Student: What is the target?

Tutor: It is a STAS-like domain-containing protein from Nitrobacteraceae, possibly just one domain of it. The site spans helices and neighboring strands, mixing hydrophobic and charged side chains.

Student: The target sequence is: MVMEMRERIVVARTSGRADTAEQGSRLYDALCNALARRDVIVELDFQSITTATSSFANLAFVQLLTRWPLAELKHRLRVVNSTRQINEMIKSRLEREGNSGKAVA

The starting antibody Fv, numbered sequentially along each chain, is: VH: QVQLQESGAELMKPGASVKLSCKTSGYNFTNYAMEWLKQRPGHGLEWVGEIIPYSGIAKYNEKFKGRATFTADTSSNMAYMQLSSLTTEDSAIYYCARFDHFFSGDDRYWGQGTSVTVSS VL: DIVMTQSPSSLSVSAGEKVTLSCKSSQSSSSSSSSNYNPAWYQQKPGQAPKLLIYGDNSRYSGVPDRFTGSGSGTDFTLTISSVQAEDLAVYYCQNIFGQPLTFGAGTKLELK

Backbone model:
């Protein structure tokens, strides 16, 4: 059997909300544990959460760039049951930070 | 604007090798996987595989393993596919594509396709 | 590998008819909670690259008319065109989106009678 392994993180259960850096740090820890297993796709389920702050996005997602390149995160993470605001917040923070070295050069 | 521009049509003989290119612009090339697909007339689409330009790690469909080779040149934002030991079954249109799937509703970007014809 | 089987291979219809295209996968996406493992659907016209119609959660891609509807669950999926128009004559593909290798159905060719 060769099925792609998936792990699901329900964000509300892990961090409560997506409002603060501390909530972001709790999600970061869960993401690190899940991503440590190679070849696992991590589904991030934002059910019950309609907005995310930049503080949350920085601590939960941008911090992952210290351990994984943006290309790997885009390959291994799936954001589901989110809102346009959440998607745009995460996308803009990750792309800005993941691209900054090249933009400066 | 994300653009994927593929190389021109190729006329090949059986047993030869061909190298197809995909020039990218409008995005950070190293941050996204590049997919390669084959479409034979009347047969639909087959995934040849993908490469992640940042790491150079490639994955191949087992049907092409050993004959297909992907490379990426991050200094020129070019992806390449080389296909060796060509047969007439390799006559097809080959696409490079970027399939985003981080967020639901992410875009699909396709090259225009490169026609490869293998005949004796 | 997940095999995506499309039927019929071709279909001739009159303008205004409702059509239903079938796509069956050889494996269920399984995992207990999942509701978002429906295939993606593409439309391809001659000389063009495929164009995304429907995501895996059965959402329509931007600019796709609402006469196109994806549905189904488990291993049995459909694309419905509620009232076929001349511009809908194309080949339609379904694609598995939950594993590698990425696999496509062989396509259904929609023709006008």
């Amino acid at each position: 059997m060769v099925m792609e392994m998936r792990e699901r993180i329900v964000v509300a259960r892990t961090s409560g909300r997506a409002d603060t850096a501390e909530q972001g740090s709790r999600l970061y820890d869960a993401l690190c544990n899940a991503l440590a297993r190679r070849d696992v796709i991590v589904e991030l389920d934002f059910q019950s959460i309609t907005t995310a702050t930049s503080s949350f996005a920085n601590l939960a997602f941008v911090q992952l760039l210290t351990r994984w390149p943006l290309a790997e995160l885009k390959h291994r993470l799936r954001v589901v049951n989110s809102t346009r605001q959440i998607n745009e917040m995460i996308k803009s923070r990750l792309e800005r930070e993941g691209n900054s070295g090249k933009a400066v050069a | 604007q994300v653009q994927l521009q593929e190389s021109g049509a190729e006329l090949m003989k059986p047993g030869a090798s061909v190298k197809l290119s995909c020039k990218t612009s409008g995005y950070n090339f190293t941050n996204y996987a590049m997919e390669w697909l084959k479409q034979r007339p009347g047969h639909g689409l087959e995934w040849v595989g993908e490469i992640i330009p940042y790491s150079g790690i490639a994955k191949y469909n087992e049907k092409f393993k050993g004959r297909a080779t992907f490379t990426a040149d991050t200094s020129s934002n070019m992806a390449y596919m080389q296909l060796s030991s060509l047969t007439t079954e390799d006559s097809a249109i080959y696409y490079c594509a970027r399939f985003d799937h981080f967020f639901s509703g992410d875009d699909r970007y396709w090259g225009q396709g490169t026609s490869v014809t293998v005949s004796s | 590998d997940i095999v995506m089987t499309q039927s019929p291979s071709s279909l001739s219809v009159s303008a205004g008819e409702k059509v239903t295209l079938s796509c069956k996968s050889s494996q269920s996406s399984s995992s207990s909670s999942s509701s978002n493992y429906n295939p993606a659907w593409y439309q391809q016209k001659p000389g063009q690259a495929p164009k995304l119609l429907i995501y895996g959660d059965n959402s329509r891609y931007s600019g796709v008319p609402d006469r196109f509807t994806g549905s189904g669950s488990g291993t049995d999926f459909t694309l419905t065109i509620s009232s076929v128009q001349a511009e809908d004559l194309a080949v339609y593909y379904c694609q598995n989106i939950f594993g590698q290798p990425l696999t496509f159905g062989a396509g259904t060719k929609l023709e006008l009678k």

How are candidates judged?

Tutor: Each is compared with the running best. Structures and binding changes alike are computed by a model, not measured.

Student: What about heavy-chain phenylalanine 102 to tyrosine, with light-chain tyrosine 37 to phenylalanine?

Tutor: Phe102 nestles among target Leu73, Lys74, Leu77, Val79, Ile90 and Leu94, pairing its backbone with Val79. Tyr37 touches target Arg6 and hydrogen-bonds to Glu43. Predicted affinity falls sharply, with no reliable pose. Burying one hydroxyl or removing the other could be costly.

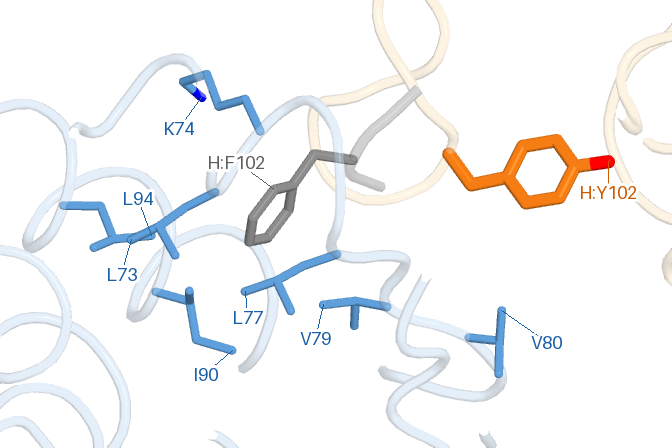
Heavy-chain phenylalanine 102 to tyrosine, overlaid near target Leu77 and Val79, with old side chains gray, new orange and target residues blue. Dashes in these pictures mark polar contacts in a single prediction; a bond that most other predictions lack is treated as absent in the text.

Student: And heavy-chain phenylalanine 102 to glutamate, with light-chain glutamine 27 to isoleucine, phenylalanine 98 to lysine and glycine 99 to threonine?

Tutor: Besides Phe102's pocket, this involves Phe98's packing and backbone bond with target Arg6. Gly99 grazes target Glu4; Gln27 has no steady partner. Computed binding goes far down, and the placement is uncertain. A charge probably suits that greasy pocket badly.

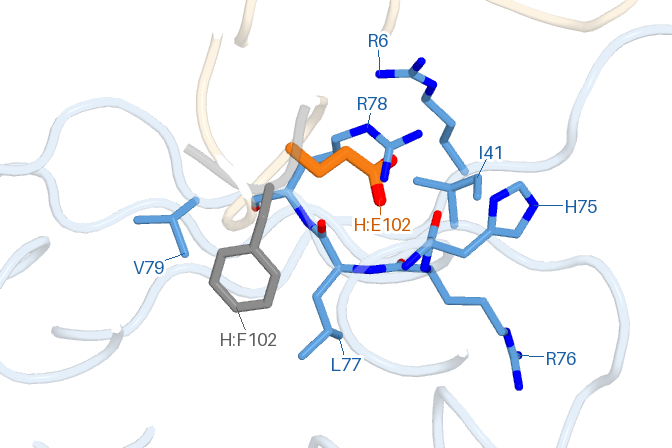
Heavy-chain phenylalanine 102 to glutamate, overlaid near target Leu77 and Arg78.

Student: Heavy-chain phenylalanine 102 to tryptophan and phenylalanine 103 to lysine?

Tutor: Phe103, beside the pocket-filling Phe102, rests on target Val79, Asn87, Ile90 and Lys91. This is a much poorer predicted binder, without a trustworthy pose. Tryptophan may be too bulky, and lysine may repel Lys91.

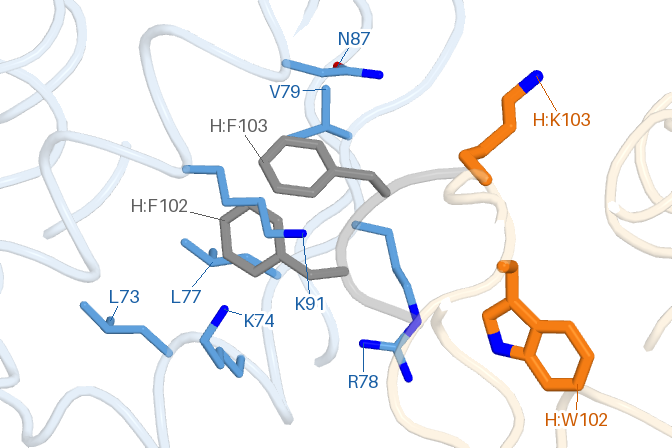
Heavy-chain phenylalanine 102 to tryptophan and phenylalanine 103 to lysine, overlaid near target Val79 and Lys91.

Student: Suppose we take heavy-chain tyrosine 54 to arginine and phenylalanine 102 to valine, plus light-chain tyrosine 37 to methionine and phenylalanine 98 to tryptophan?

Tutor: Tyr54 leans on target Pro69, Phe102 fills the pocket, and both light-chain rings touch target Arg6. Predicted binding is far weaker, with no dependable structure. Valine may underfill the pocket, though any replacement could contribute.

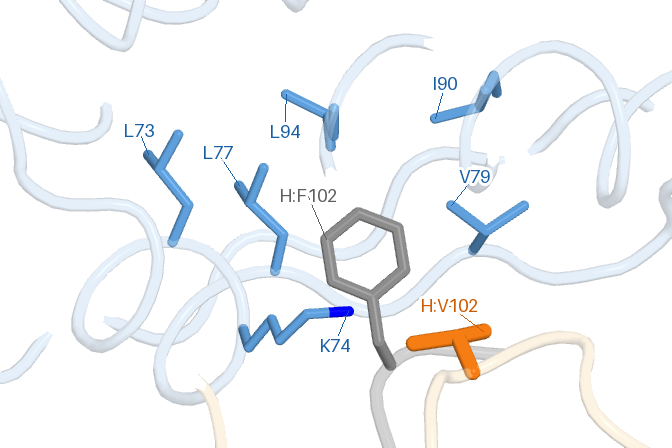
Heavy-chain phenylalanine 102 to valine, overlaid near target Leu77 and Leu94.

Student: How about heavy-chain asparagine 31 to aspartate, tyrosine 54 to histidine and histidine 101 to phenylalanine, with light-chain serine 59 to threonine?

Tutor: Asn31 touches target Leu70 and hydrogen-bonds to Asn99. Tyr54 meets target Pro69, His101 meets Arg78, and Ser59 has no regular contact. The set is expected to reduce affinity greatly. With the pose unsettled, the cause is unclear.

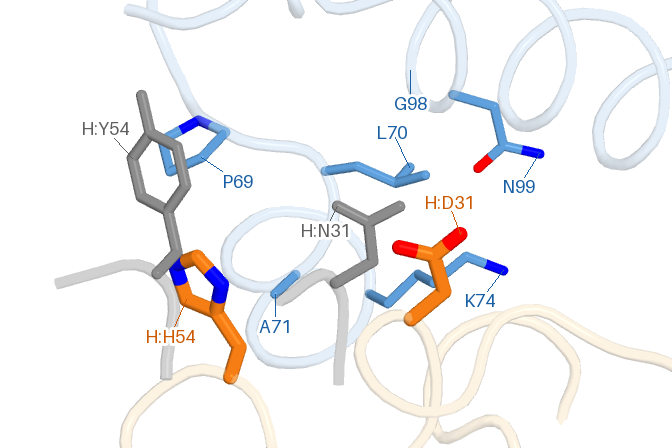
Heavy-chain asparagine 31 to aspartate and tyrosine 54 to histidine, near target Pro69, Leu70 and Asn99.

Student: What of heavy-chain asparagine 28 to tyrosine, lysine 59 to histidine, histidine 101 to aspartate and phenylalanine 103 to tryptophan?

Tutor: In order, these touch target Asn99, His75 (faintly), Arg78 and the patch around Ile90. Predicted affinity falls steeply, and no convincing pose emerges. Aspartate might seem a natural partner for Arg78, but this combination shows no benefit.

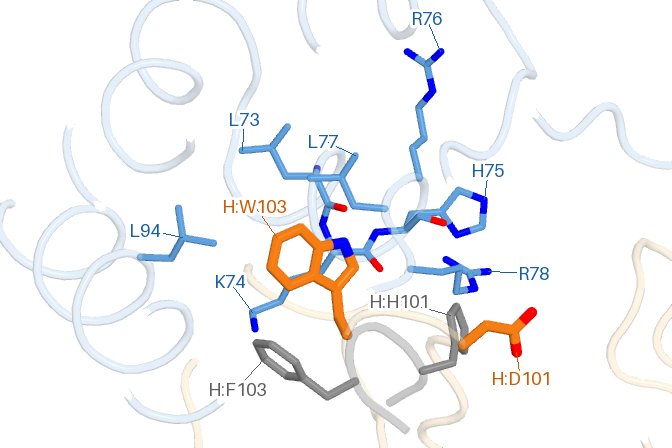
Heavy-chain phenylalanine 103 to tryptophan and histidine 101 to aspartate, overlaid near target Lys74 and Arg78.

Student: Heavy-chain asparagine 31 to isoleucine, with light-chain serine 30 to phenylalanine?

Tutor: Asn31 contacts target Leu70 and Asn99, while Ser30 has no lasting partner. Computed binding goes down heavily, and the arrangement is doubtful. Isoleucine cannot keep asparagine's side-chain hydrogen bonding, and its shape may fit poorly.

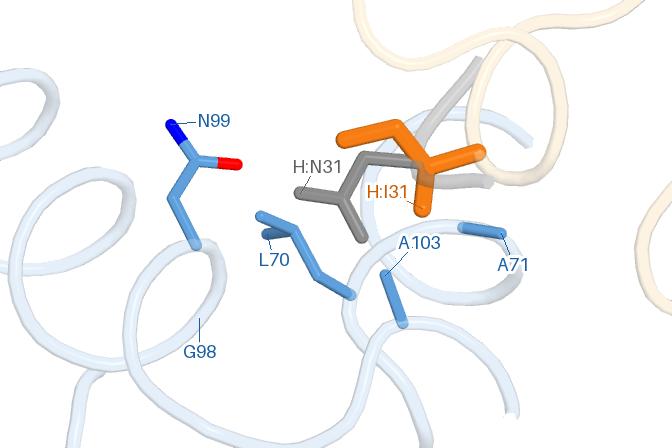
Heavy-chain asparagine 31 to isoleucine, near target Leu70 and Asn99.

Student: And heavy-chain tyrosine 32 to threonine, with light-chain serine 28 to glutamine, serine 34 to aspartate and isoleucine 97 to tryptophan?

Tutor: Tyr32 lies against target Lys74 and hydrogen-bonds to Glu95. Ser34 and Ile97 brush target Arg8 and Arg6; Ser28 has no steady contact. Predicted binding is weaker. Thr32 hardly reaches Lys74 and loses the bond, while heavy-chain Arg98 now sits near that lysine. Lost packing and repulsion plausibly outweigh light-chain Asn36's new contact with target Asn81.

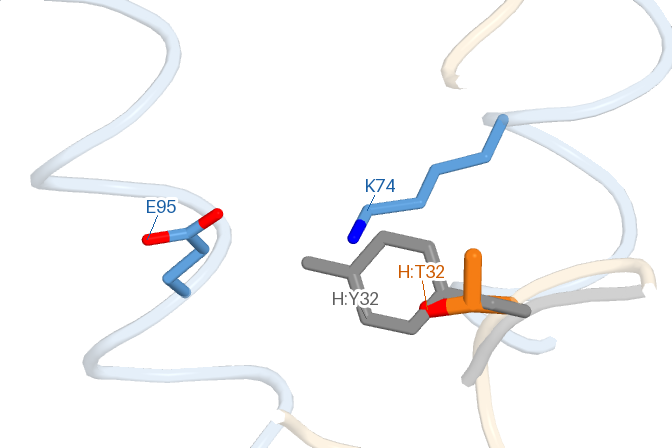
Heavy-chain tyrosine 32 to threonine, near target Lys74 and Glu95.

Student: What if heavy-chain histidine 101 and phenylalanine 102, and light-chain serine 34 and phenylalanine 98, all go to glutamine?

Tutor: They contact target Arg78, the pocket, Arg8 (lightly) and Arg6, respectively. The candidate is a far poorer predicted binder, with no credible pose. Trading three rings for flexible polar chains probably sacrifices too much packing.

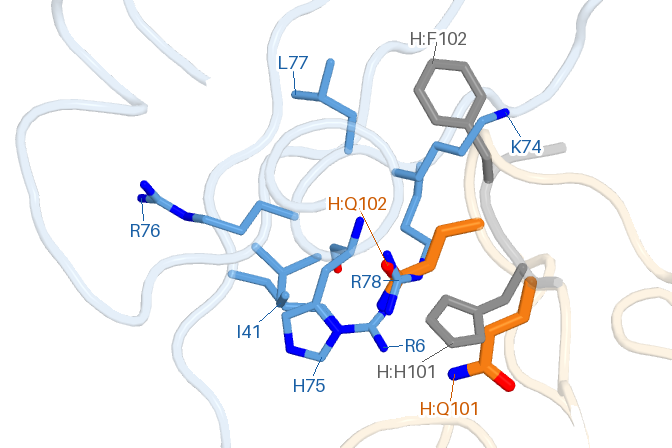
Heavy-chain phenylalanine 102 and histidine 101 to glutamine, overlaid near target Leu77 and Arg78.

Student: Heavy-chain asparagine 31 to leucine, with light-chain serine 35 to leucine?

Tutor: Asn31 has its contacts with target Leu70 and Asn99; Ser35 has no consistent partner. Predicted affinity rises greatly, making this the running best. The pose shifts: Leu31 lies against target Leu70, Ala71 and Lys74, and Leu35 against Arg8, Asp45 and Val80. Heavy-chain Tyr54 moves from target Pro69 to Ala71 and Glu72. Added packing on both flanks is the likely reason, though neither leucine is isolated. Given the isoleucine candidate, shape may matter as much as hydrophobicity.

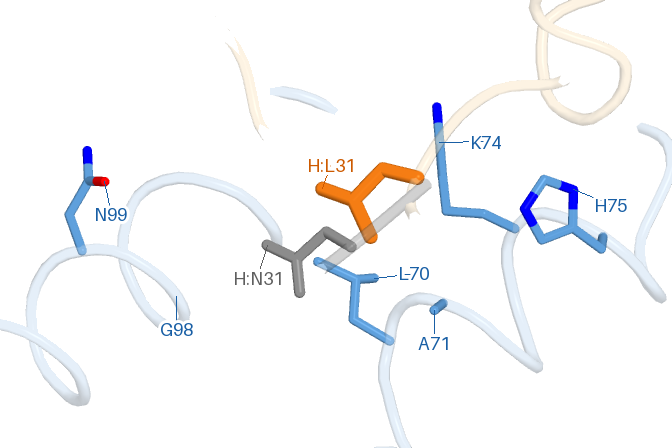
Heavy-chain asparagine 31 to leucine, near target Leu70, Ala71 and Lys74.

Student: Keeping both leucines, what about heavy-chain histidine 101 to lysine and light-chain asparagine 38 to tyrosine?

Tutor: His101 rests on target Arg78; Asn38 makes no steady contact. Computed binding goes down a long way. Lys101 still touches Arg78, and Tyr38 finds no partner. Heavy-chain Leu31 loses target Lys74, and heavy-chain Thr30 its backbone bond to target His75. A positive charge beside arginine may unsettle the fit.

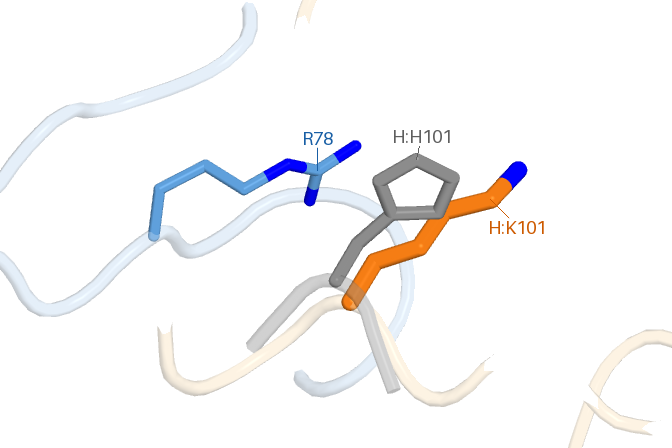
Heavy-chain histidine 101 to lysine, beside target Arg78.

Student: Heavy-chain leucine 31 to phenylalanine and phenylalanine 103 to tryptophan, with light-chain serine 32 to tyrosine and tyrosine 61 to tryptophan?

Tutor: Leu31 covers target Leu70, Ala71 and Lys74; Phe103 covers Asn87, Ile90 and Lys91. Ser32 skims target Arg8, and Tyr61 has no regular partner. Predicted binding is much weaker. Both new heavy-chain rings keep those contacts, and Trp103 adds Val79, but the pose moves. Heavy-chain Ser104 loses its hydrogen bond to target Val79, and heavy-chain Asp107 its salt bridge to Lys91. Extra bulk may displace the loop.

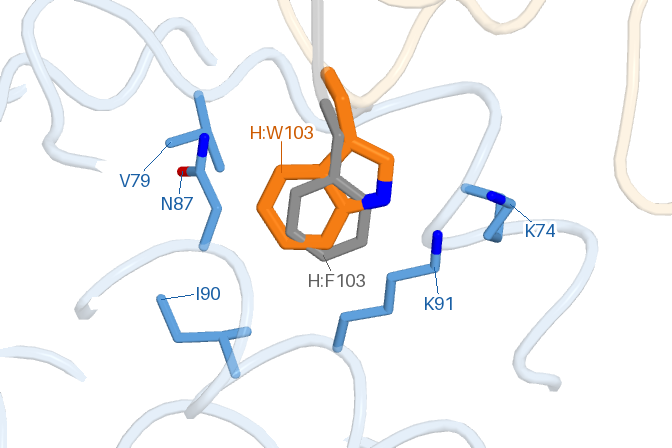
Heavy-chain phenylalanine 103 to tryptophan, near target Val79, Ile90 and Lys91.

Student: And heavy-chain phenylalanine 102 to leucine and serine 104 to valine, with light-chain serine 59 to aspartate and serine 62 to glutamine?

Tutor: Phe102 occupies the pocket, Ser104 bonds to target Val79's backbone, and both light-chain serines graze target Arg84. These are expected to reduce affinity severely, leaving the pose uncertain. Even hydrophobic leucine may be no substitute for the flat ring.

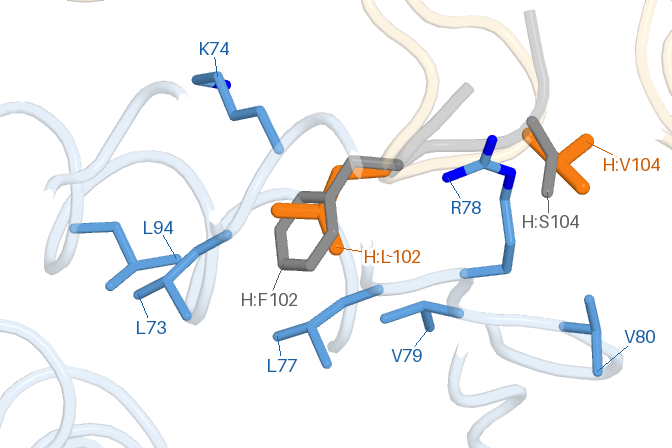
Heavy-chain phenylalanine 102 to leucine and serine 104 to valine, near target Leu77 and Val79.

Student: Heavy-chain leucine 31 to methionine, tyrosine 32 to methionine and aspartate 106 to serine, with light-chain tyrosine 61 to methionine?

Tutor: Leu31 sits by target Ala71, Tyr32 now only brushes Lys74 and His75, and Tyr61 lacks steady contact. Asp106 forms a salt bridge with target Lys91, though near Glu88. Predicted affinity falls markedly, without a reliable structure. Losing the bridge and leucine's fit could both matter.

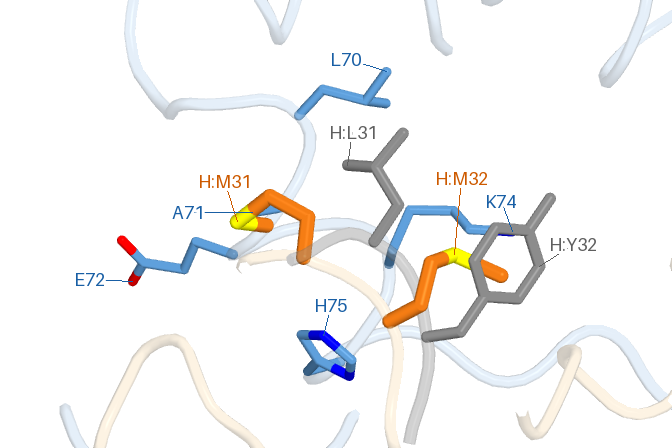
Heavy-chain leucine 31 and tyrosine 32 to methionine, overlaid near target Ala71 and Lys74.

Student: What about heavy-chain threonine 30 to isoleucine and serine 104 to proline, with light-chain asparagine 38 to tyrosine and phenylalanine 98 to tyrosine?

Tutor: Thr30's backbone bonds to target His75, and Ser104 to Val79. Asn38 has no partner, while Phe98 touches target Val80 and bonds through its backbone to Arg6. The set is expected to enhance affinity and becomes the running best. Those hydrogen bonds disappear, Ile30 and Pro104 make only slight contact, Tyr38 stays unengaged, and Tyr98 keeps Val80. The contacts don't explain the gain; perhaps proline stiffens the loop.

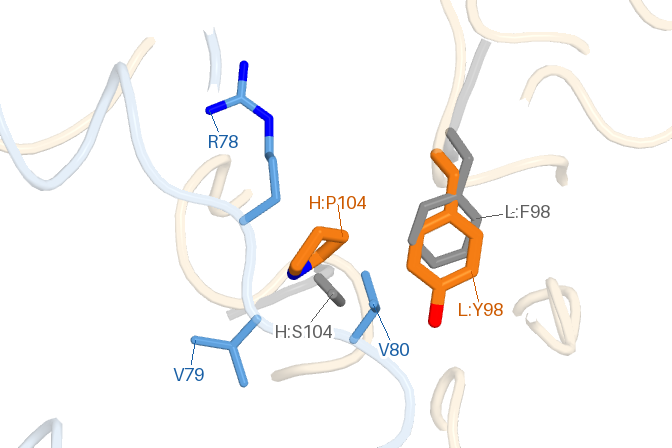
Light-chain phenylalanine 98 to tyrosine and heavy-chain serine 104 to proline, near target Arg78, Val79 and Val80.

Student: From there, heavy-chain histidine 101 to lysine, with light-chain glutamine 100 to tyrosine?

Tutor: His101 still meets target Arg78; Gln100 has no lasting contact. This is a much poorer predicted binder. Lys101 puts its charge near Arg78, and Tyr100 scarcely reaches target Arg6. Despite new hydrogen bonds elsewhere, salt bridges from heavy-chain Asp100 to target Lys74 and light-chain Asp57 to target Arg84 break. Repulsion is a likely cause.

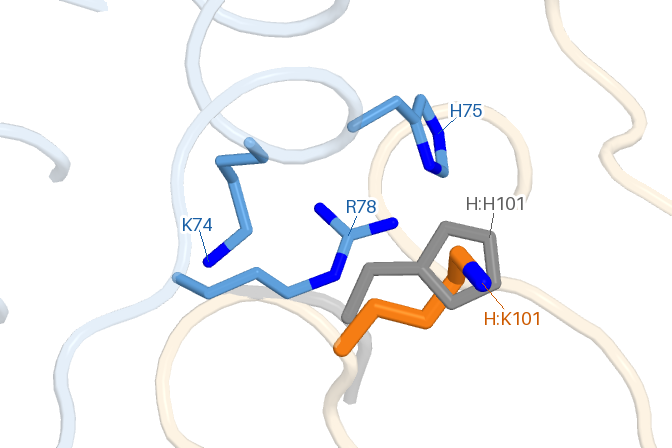
Heavy-chain histidine 101 to lysine, near target Lys74, His75 and Arg78.

Student: And heavy-chain histidine 101 to lysine with light-chain tyrosine 37 to asparagine?

Tutor: His101 contacts target Arg78, and Tyr37 now just grazes target Glu43. Computed binding goes sharply down. Lys101 gains a backbone bond to Arg78, but their charges sit close, and Asn37 only skims target Asn81. Heavy-chain Asp100's bridge breaks, and heavy-chain Phe102 loses target Phe61 and its backbone bond to Lys74. Three losses sharing Lys101 implicate it, although it never appears alone.

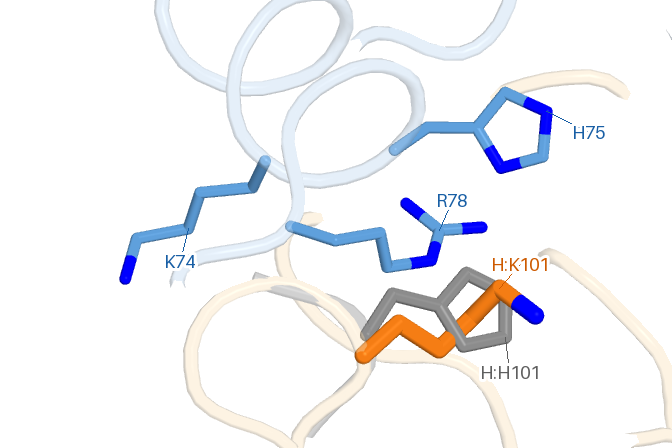
Heavy-chain histidine 101 to lysine, with target Arg78, His75 and Lys74.

Student: Light-chain serine 34 to tyrosine and tyrosine 98 to lysine?

Tutor: Ser34 brushes target Arg8 and Gln47, and Tyr98 rests on Val80. Predicted binding is essentially unchanged, so the running best stays. Tyr34 settles against target Glu43, while Lys98 has no steady partner. The gain and loss may cancel, or both may matter little.

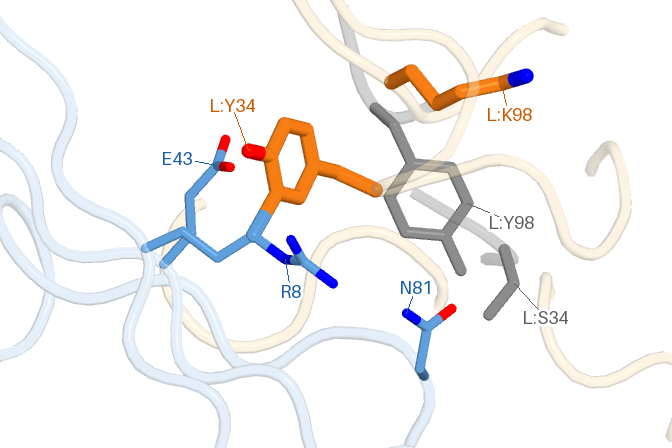
Light-chain serine 34 to tyrosine and tyrosine 98 to lysine, overlaid near target Arg8, Glu43 and Asn81.

Student: Which design is best overall?

Tutor: The one carrying heavy-chain Ile30, Leu31 and Pro104 with light-chain Leu35, Tyr38 and Tyr98. Its predicted binding is far stronger than the start's, and its interface is confidently modelled.

Its sequence is: VH: QVQLQESGAELMKPGASVKLSCKTSGYNFILYAMEWLKQRPGHGLEWVGEIIPYSGIAKYNEKFKGRATFTADTSSNMAYMQLSSLTTEDSAIYYCARFDHFFPGDDRYWGQGTSVTVSS VL: DIVMTQSPSSLSVSAGEKVTLSCKSSQSSSSSSSLNYYPAWYQQKPGQAPKLLIYGDNSRYSGVPDRFTGSGSGTDFTLTISSVQAEDLAVYYCQNIYGQPLTFGAGTKLELK

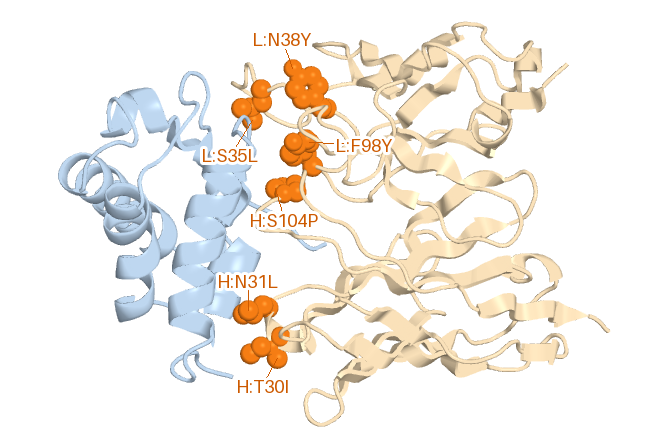
The final complex, with the target pale blue, the binder pale orange and changed side chains as orange spheres.

Student: So what does this target want?

Tutor: The predictions favor heavy-chain Phe102 in the pocket of target Phe61, Leu77, Val79, Ile90 and Leu94, with backbone bonds to Lys74 and Val79, and heavy-chain Phe103 alongside. On the flanks they favor heavy-chain Leu31 near target Ala71, heavy-chain Tyr32 on Lys74, and light-chain Leu35 on Val80. Acidic side chains answer the target's positive charges: heavy-chain Asp100 meets Lys74, heavy-chain Asp106 meets Arg84 and Lys91, and light-chain Asp57 meets Arg84.

They disfavor replacing either central phenylalanine, even with a larger ring, or swapping heavy-chain His101 for lysine beside target Arg78. Because replacements always come in groups, each preference remains an inference.